# Shaping a minibinder for a SpoU-type methyltransferase

How can a small protein hold on to a surface where long, charged side chains mingle with exposed backbone and small nonpolar groups? Water competes for every polar atom there, so a binder must make up for the water it displaces. That is the problem at this largely loop-built site on a SpoU-type tRNA/rRNA methyltransferase domain-containing protein from the Parcubacteria group.

Target sequence: MLPGIKTGTPLICMSDIVVILHNIRSAHNVGSMFRTADAAGVRKIYLAGITPAPVDRLGRVREPFAKVALGAEGYVEWEKVCAAGPLLAALKRDHYKIFAVEQAKRAVPYYAASLGRRRGRAALVLGNEVRGLPAPVLRRADRILEIPMYGRKESLNVAVAFGIVLYHLRCAGIVHGTRAQKRS

The starting design is a 90-residue minibinder: MSERVREAFRALVRAEGEEARREARRLAELLREEGPEYFPDNQEYLVEILERFAAGEPVDLDWVENLADTYKEEPDGPLFTELYHFFRRR

The two are predicted to dock like this:
Amino acid sequence: MLPGIKTGTPLICMSDIVVILHNIRSAHNVGSMFRTADAAGVRKIYLAGITPAPVDRLGRVREPFAKVALGAEGYVEWEKVCAAGPLLAALKRDHYKIFAVEQAKRAVPYYAASLGRRRGRAALVLGNEVRGLPAPVLRRADRILEIPMYGRKESLNVAVAFGIVLYHLRCAGIVHGTRAQKRS
Amino acid sequence: MSERVREAFRALVRAEGEEARREARRLAELLREEGPEYFPDNQEYLVEILERFAAGEPVDLDWVENLADTYKEEPDGPLFTELYHFFRRR
């Protein structure tokens, strides 16, 4: 008699993406990013520094979060951490490629990033709505990704920027684009 | 965290009035001098909180609460909890 062999699922073939929300000020933005993360199949969200959790210190639901997260915090694993440095070091040891989202001198357009054809591991780092990401965090990134701005605004809402870059990374790992054909 | 920084934390949370503002300013200066050894990613936010308080400006209690909650399992977690209570009574 054959044992109950389980077939693989699309999740077994998908890249492992974790997210670091570094000093995000707004519970509304965090809630929006939770919902987007659930939709994209993010494995875990790390809440670093001042980033609010879904509940306050008394266990009460943060209304600005709940209004937009719509329960996603129950489907995506999350954890508070005190510092990004040790976390990023641990993720690098576990073969995660670190992508920071920021306008910076050595940033490249987000669409140039790839997890490759095989199941990759990516850690996506988003920073404070006003200050962005500090230099120590940027120095630990394998890639700094920017979203090209073609209008008069200098930046996007962090939750919007998150969605654009996250879905690019998710979809680039599933769809084999022309870059996979490069020889040499 | 250096013992100098720990002592500055304690001095602040025990102080009142103008002395508290001076101690907050002193702690902010120490944090800038020692760099982000203990607070690698949060130094500038903690410094901002301290400088706003020293200037007599409102402090965002949610930020202080989030920092205290984040560090509660760290060896110096009680200092952050004391800092939260210090700002809460104001």

Every structure and binding outcome described here comes from computational prediction, and none has been measured. Each step makes substitutions in the binder and compares the variant with the current lead, the best design up to that point.

## 1. Binder positions 41, 44 and 81

Would the D41E, E44D, T81D variant be preferred over the starting design? Yes, it is predicted to bind better, and it becomes the current lead.

The starting design has no reliable placement on the target, whereas the variant does. Its loop residue Glu41 hydrogen-bonds to the target's His22 and to the backbone of Ala84 and Gly85, while its own backbone bonds to Asn23. The binder's Asp81, in helix 5, forms a salt bridge with the target's Arg57, and Asp44, in helix 3, only grazes Arg131. The substitutions arrive together, so none can take sole credit.

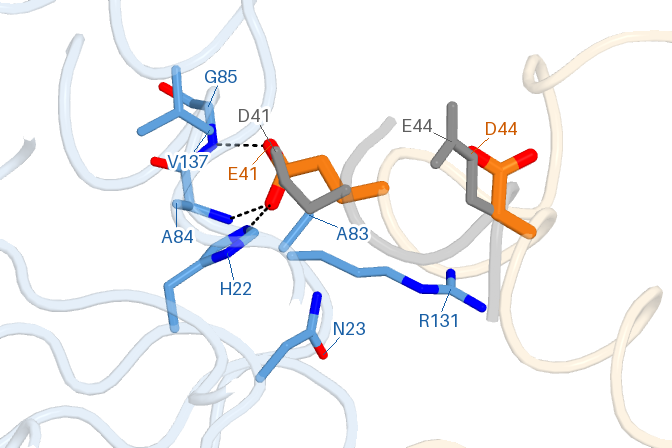
D41E and E44D are shown with old side chains in gray, new ones in orange and target residues, including His22, Ala84, Gly85 and Arg131, in blue. The close-ups each come from a single predicted structure, whose polar contacts are dashed; the description keeps to bonds found in a majority of the models.

## 2. Binder position 45

Does Y45L compromise recognition of the target? Yes, predicted recognition suffers, and Tyr45 stays.

In helix 3, the tyrosine lies against the target's Asn23, Ile50 and Arg131. With leucine, the binder's placement becomes uncertain. A flat ring with a polar edge probably suits this mixed patch better than a branched hydrocarbon does.

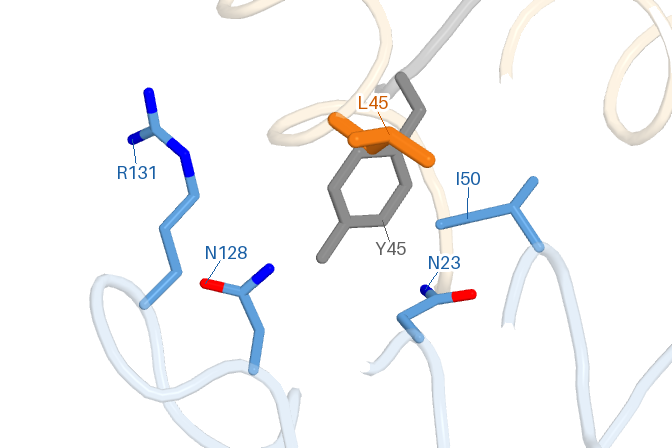
Y45L is shown with target residues Asn23, Ile50, Asn128 and Arg131.

## 3. Binder positions 68, 70 and 71

Suppose someone claims that A68D, T70Q and Y71F make a better binder. Do the predictions agree? No, modelled binding is far worse, and the variant is dropped.

All three positions are in helix 4. In the current lead, the backbone of Ala68 hydrogen-bonds to the target's Arg57, Thr70 bonds to Lys80 and the Gly49 backbone, and both Thr70 and Tyr71 touch Cys82. The variant finds no dependable fit. Glutamine may be too long for position 70, though either other substitution could be responsible.

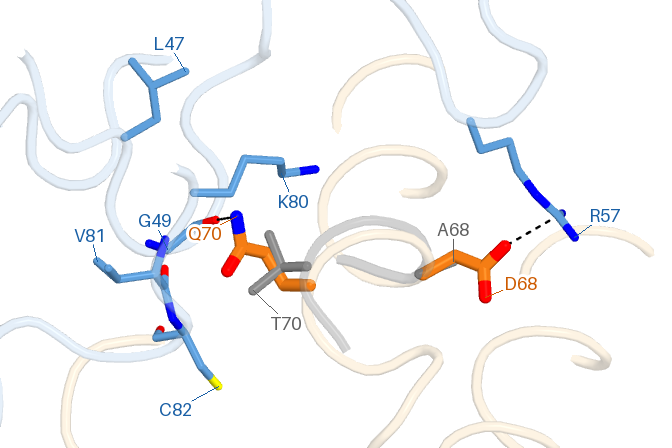
T70Q and A68D are shown with target residues including Gly49, Arg57, Lys80 and Cys82.

## 4. Binder positions 43 and 82

Is a variant with Q43T and E82D preferred over the current lead? Yes, it is expected to bind better, and both substitutions are kept.

Position 43 in helix 3 and position 82 in helix 5 make no lasting contact with the target, before or after. The contacts do not explain this gain.

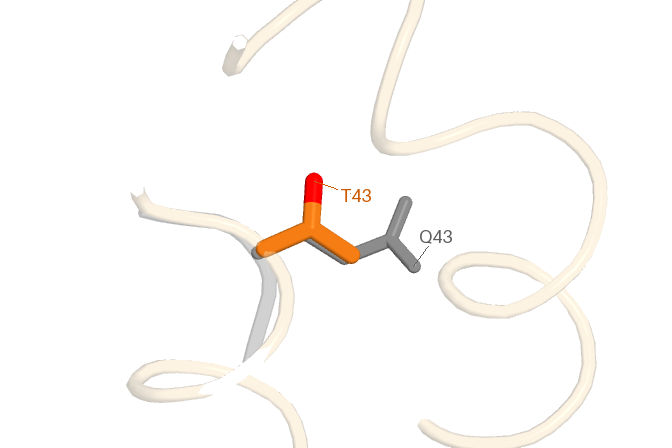
Q43T is shown with no target residue close enough to be drawn.

## 5. Binder positions 41, 48 and 69

Do E41D, E48I and D69E impair recognition? Yes, the variant is predicted to bind worse, so the current lead stands.

The shorter Asp41 still reaches the target's His22 but loses the hydrogen bond to the Gly85 backbone. In helix 3, Ile48 touches the target's Arg131 but cannot form the salt bridge that Glu48 makes. In helix 4, the acid at 69 switches its salt bridge from the target's Lys80 to Arg57. The binder's Asn42 also loses its bond to the Cys82 backbone. These lost polar links plausibly explain the decline, but their shares cannot be separated.

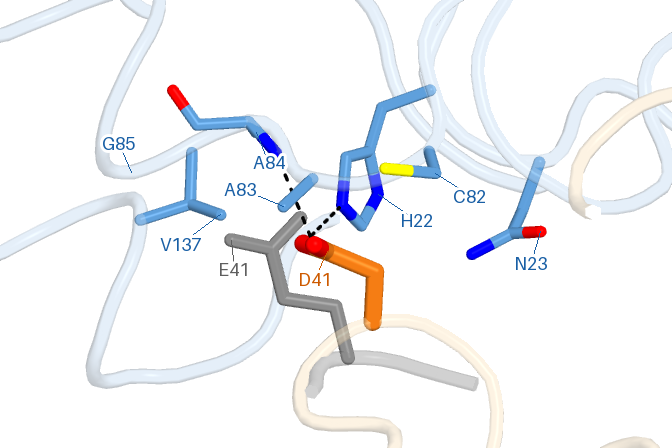
E41D is shown with target residues including His22, Asn23, Ala84 and Gly85.

## 6. Binder positions 40 and 66

Does the claim that P40I and N66F improve the binder hold up? No, predicted binding is far worse, and neither is kept.

The loop residue Pro40 only brushes the target's Cys82 and Ala83. Asn66, in helix 4, rests against the target's Ile50 and Pro52 and hydrogen-bonds to Arg62 and the Ile50 backbone. The variant cannot be placed with confidence. Phenylalanine adds bulk and cannot supply those side-chain bonds, although losing proline's rigidity may matter too.

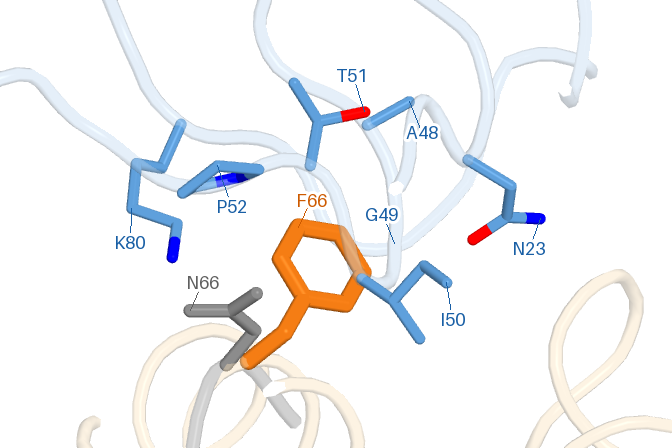
N66F, laid onto the earlier design's pose, is shown with target residues including Ile50, Thr51 and Pro52.

## 7. Binder position 69

Would D69R be favored for engaging the target? No, it is computed to bind far worse, and Asp69 remains.

The aspartate sits against the target's Arg57 and forms a salt bridge with Lys80. With arginine, no clear binding arrangement emerges. The likely cause is a large positive side chain placed among groups that are already positive.

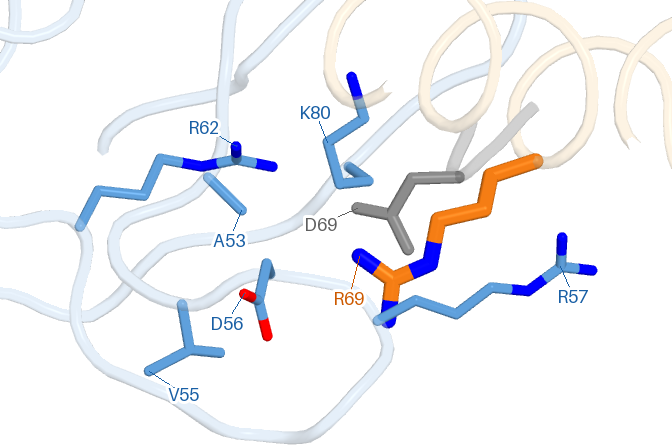
D69R is shown with target residues including Arg57, Arg62 and Lys80.

## 8. Binder position 85

Does H85E harm recognition? No, predicted recognition improves, and this variant becomes the current lead.

Neither histidine nor glutamate at this helix 5 position keeps steady contact with the target, so direct contacts give no explanation. Extra negative charge might help at a distance, given the site's many arginines.

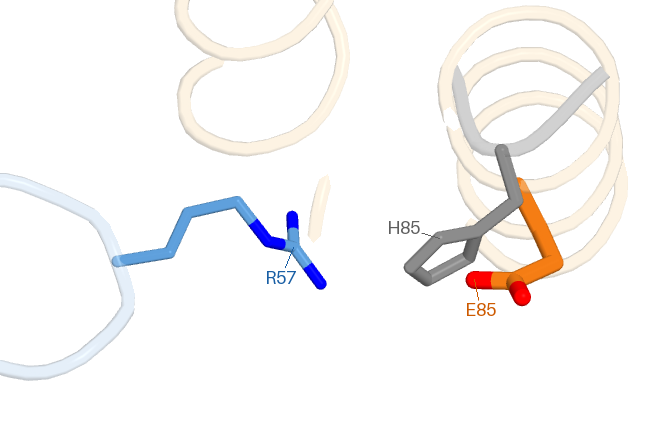
H85E is shown with target residue Arg57.

## 9. Binder positions 44 and 45

Is it fair to claim that D44E with Y45L makes a better binder? No, the pair is predicted to bind far worse and is discarded.

Glu44 preserves the salt bridge that Asp44 now makes with the target's Arg131. Leu45, however, touches only Ile50, giving up the tyrosine's contacts with Asn23, Asn128 and Arg131. The binder's Asn42 again loses its bond to the Cys82 backbone. Since Y45L alone also fares worse, it is the likelier cause, though D44E may contribute.

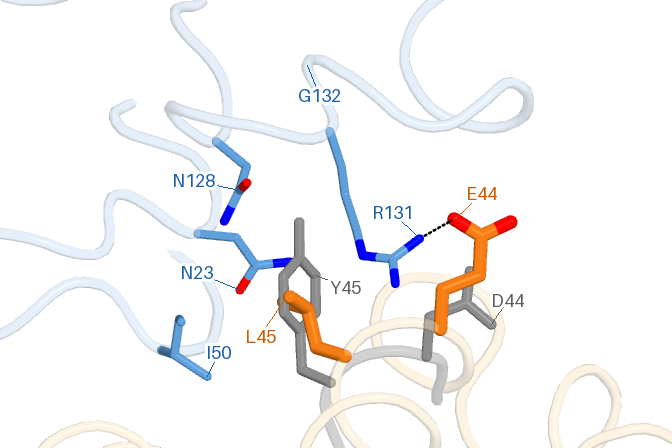
Y45L and D44E are shown with target residues including Asn23, Ile50, Asn128 and Arg131.

## 10. Binder position 70

Would the T70S variant be preferred over the current lead? Yes, it is modelled as the better binder, and Ser70 is carried forward.

Serine still touches the target's Gly49 and Cys82. Threonine's hydrogen bonds to Gly49 and Lys80 give way to a backbone-to-backbone bond with Cys82. Elsewhere, the binder's Asp62 gains a salt bridge with the target's Arg62, Asn66 meets Thr51 and Asp44 settles against Arg131, while Asp69 loses its bridge to Lys80. Removing a methyl group may let helix 4 seat more comfortably.

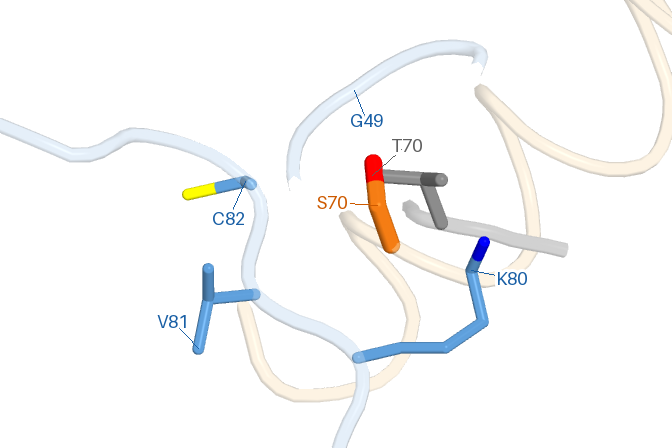
T70S is shown with target residues Gly49, Lys80, Val81 and Cys82.

## 11. Binder positions 42, 45 and 66

Do N42Q, Y45E and N66I compromise recognition? Yes, and the predicted loss is large, so none is retained.

In the loop, Gln42 keeps the bond to the target's Cys82 backbone but loses the one to Asn23. Glu45 forms a salt bridge with Arg131 but leaves Asn23 and Asn128. Ile66 touches the target's Ile50, Pro52 and Arg62 without asparagine's hydrogen bonds. The binder gains salt bridges through Glu48 and Asp69 and loses those of Asp44 and Asp62. New charge pairs apparently cannot offset the combined damage.

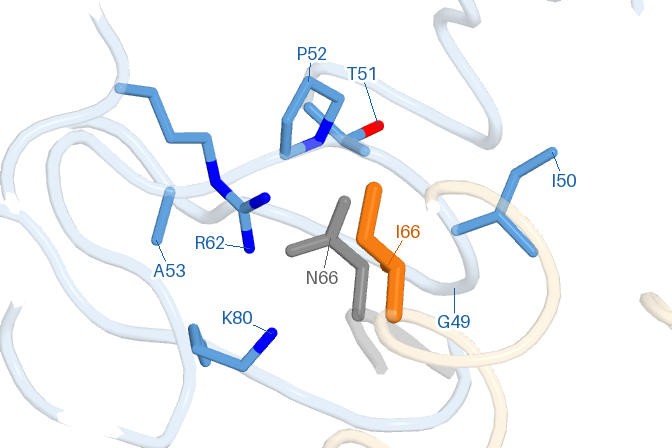
N66I is shown with target residues including Ile50, Thr51, Pro52 and Arg62.

## 12. Binder position 74

If E74M is claimed to improve binding, do the predictions agree? No, they put it about level with the current lead, which stays in place.

Glutamate and methionine at this loop position both lie against the target's Cys82. That contact seems indifferent to charge.

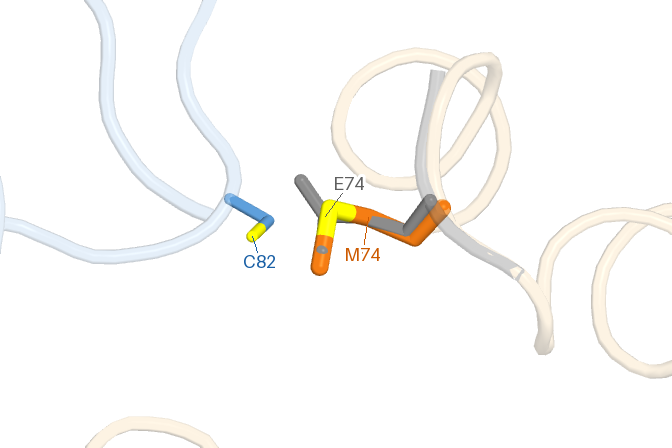
E74M is shown with target residue Cys82.

## 13. Binder positions 13, 60 and 74

Would V13A, D60Q and E74M together be favored? Yes, the variant is predicted to bind better, and all three enter the current lead.

Met74 touches the target's Cys82, as glutamate does. Position 13 in helix 1 and position 60 in a loop have no persistent target contacts either way. The binder even loses its Asp62 salt bridge and the contact of Ser70 with the target's Gly49, so the contacts leave the gain unexplained. With E74M about neutral alone, the other substitutions or the combination may be acting indirectly.

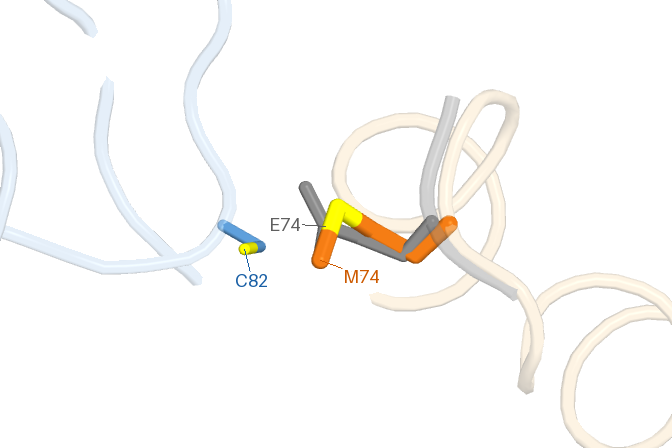
E74M is shown with target residue Cys82.

## 14. Binder position 45

Does Y45H weaken recognition? No, predicted recognition is about unchanged, and the current lead keeps Tyr45.

Histidine retains the contacts with the target's Asn23, Ile50 and Arg131 and hydrogen-bonds to Asn128, although the binder's Asp44 no longer rests against Arg131. Set beside the leucine result, this suggests that a polar aromatic ring is what counts here.

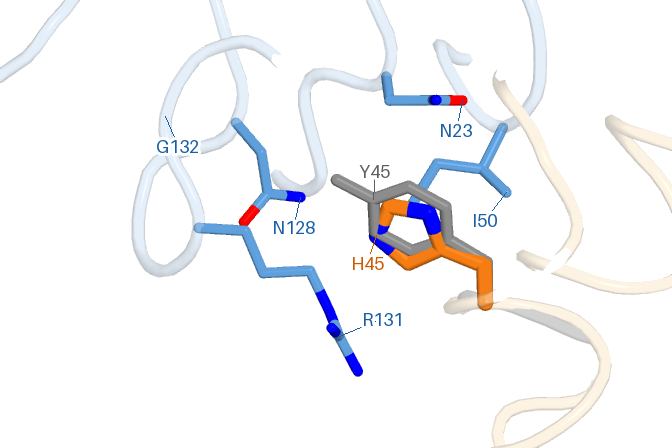
Y45H is shown with target residues including Asn23, Ile50, Asn128 and Arg131.

## 15. Binder positions 45, 65 and 70

Can Y45G, E65K and S70D be said to make a better binder? No, computed binding is far worse, and the variant is set aside.

Its placement on the target is unresolved. Glycine removes the ring at 45. Lysine reverses the charge of Glu65, in helix 4, which forms a salt bridge with the target's Arg62 and hydrogen-bonds to the Arg57 backbone. Aspartate puts a charge where Ser70 meets the target's Cys82. Any of these could be costly.

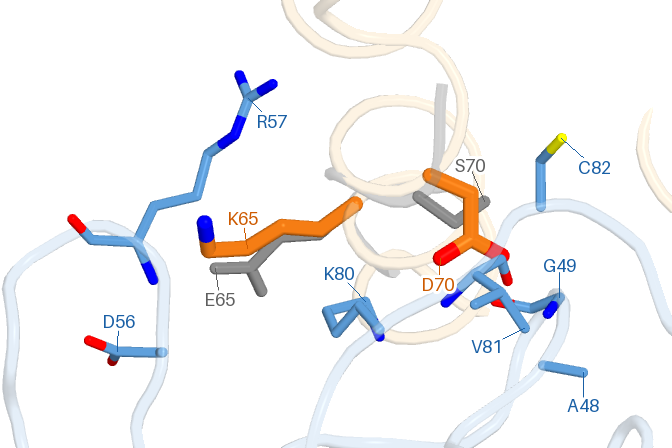
S70D and E65K, laid onto the earlier design's pose, are shown with target residues including Arg57, Lys80 and Cys82.

## 16. Binder position 65

Would E65R be preferred over the current lead? No, it is expected to bind worse, so Glu65 stays.

Glutamate lies near the target's like-charged Asp56 but engages Arg57 and Arg62. Arginine loses those interactions and brings positive charge close to Arg62. The binder's Asp69 and Tyr84 also lose touch with the target's Lys80 and Arg57, respectively, though the Asn66 backbone gains a bond to Lys80. The neighboring arginines appear to matter more than Asp56.

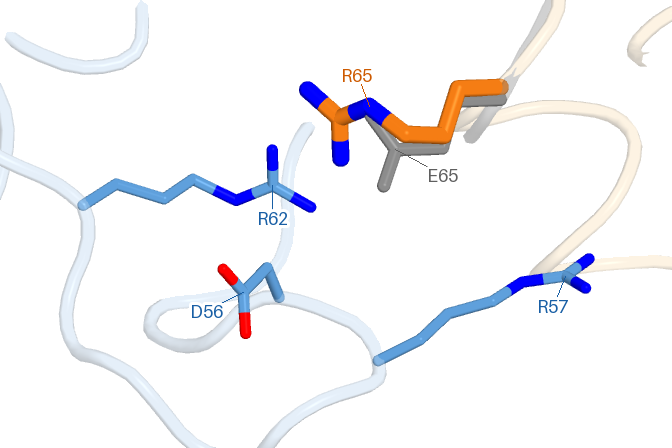
E65R is shown with target residues Asp56, Arg57 and Arg62.

## 17. Binder position 66

Does N66E compromise recognition? No, the prediction is about the same, and Asn66 is retained.

Glutamate still lies against the target's Ile50, Thr51 and Pro52. It exchanges asparagine's hydrogen bonds to the Ile50 backbone and Arg62 for one to the Ala53 backbone and salt bridges with Arg62 and Lys80. The cost of stripping water from a charge may cancel the benefit of those bridges.

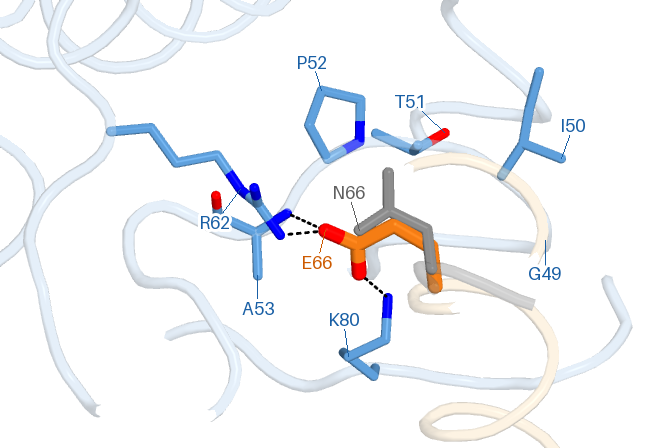
N66E is shown with target residues including Ile50, Ala53, Arg62 and Lys80.

## The resulting design

The best design overall comes from step 13: MSERVREAFRALARAEGEEARREARRLAELLREEGPEYFPENTDYLVEILERFAAGEPVQLDWVENLADSYKEMPDGPLFDDLYEFFRRR

It carries V13A, D41E, Q43T, E44D, D60Q, T70S, E74M, T81D, E82D and H85E. It is predicted to bind far better than the starting design, and its modelled interface is confident.

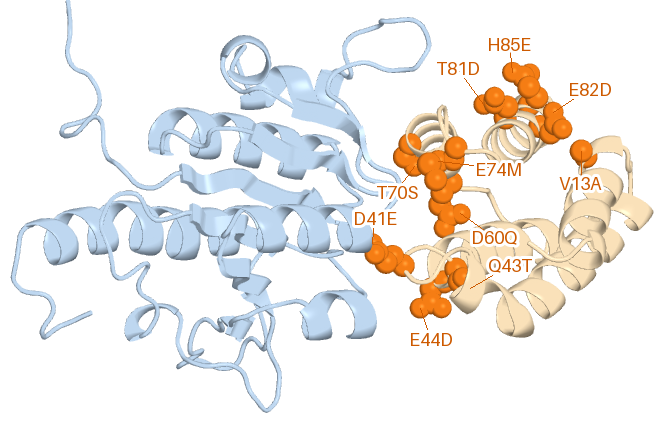
The final complex is shown with the target in pale blue, the binder in pale orange and side chains that differ from the start as orange spheres.

## What does this target want from a binder?

The predictions favor acids facing the target's basic residues. The binder's Asp44 and Glu48 pair with Arg131, Glu65 with Arg62, and Asp69 and Asp81 with Arg57. Arginine at 65 or 69 lowers predicted binding even as a lone substitution.

They also favor a polar aromatic ring at binder position 45, either tyrosine or histidine, and a hydrogen-bonding side chain at 66, either asparagine or glutamate. Serine is preferred to threonine at 70. Glu41 and Asn42 link the binder's loop to the target's His22, Asn23 and nearby backbone, though neither is tested alone. Around these, the binder's Trp63 and Leu67 cover the target's Ile50, Tyr71 and Met74 meet Cys82, and Tyr84 lies against Arg57.

Besides positive charge at 65 and 69, the predictions argue against leucine at 45. Nonpolar side chains at 66 and larger ones at 70 also look unfavorable, but that evidence comes only from combined substitutions.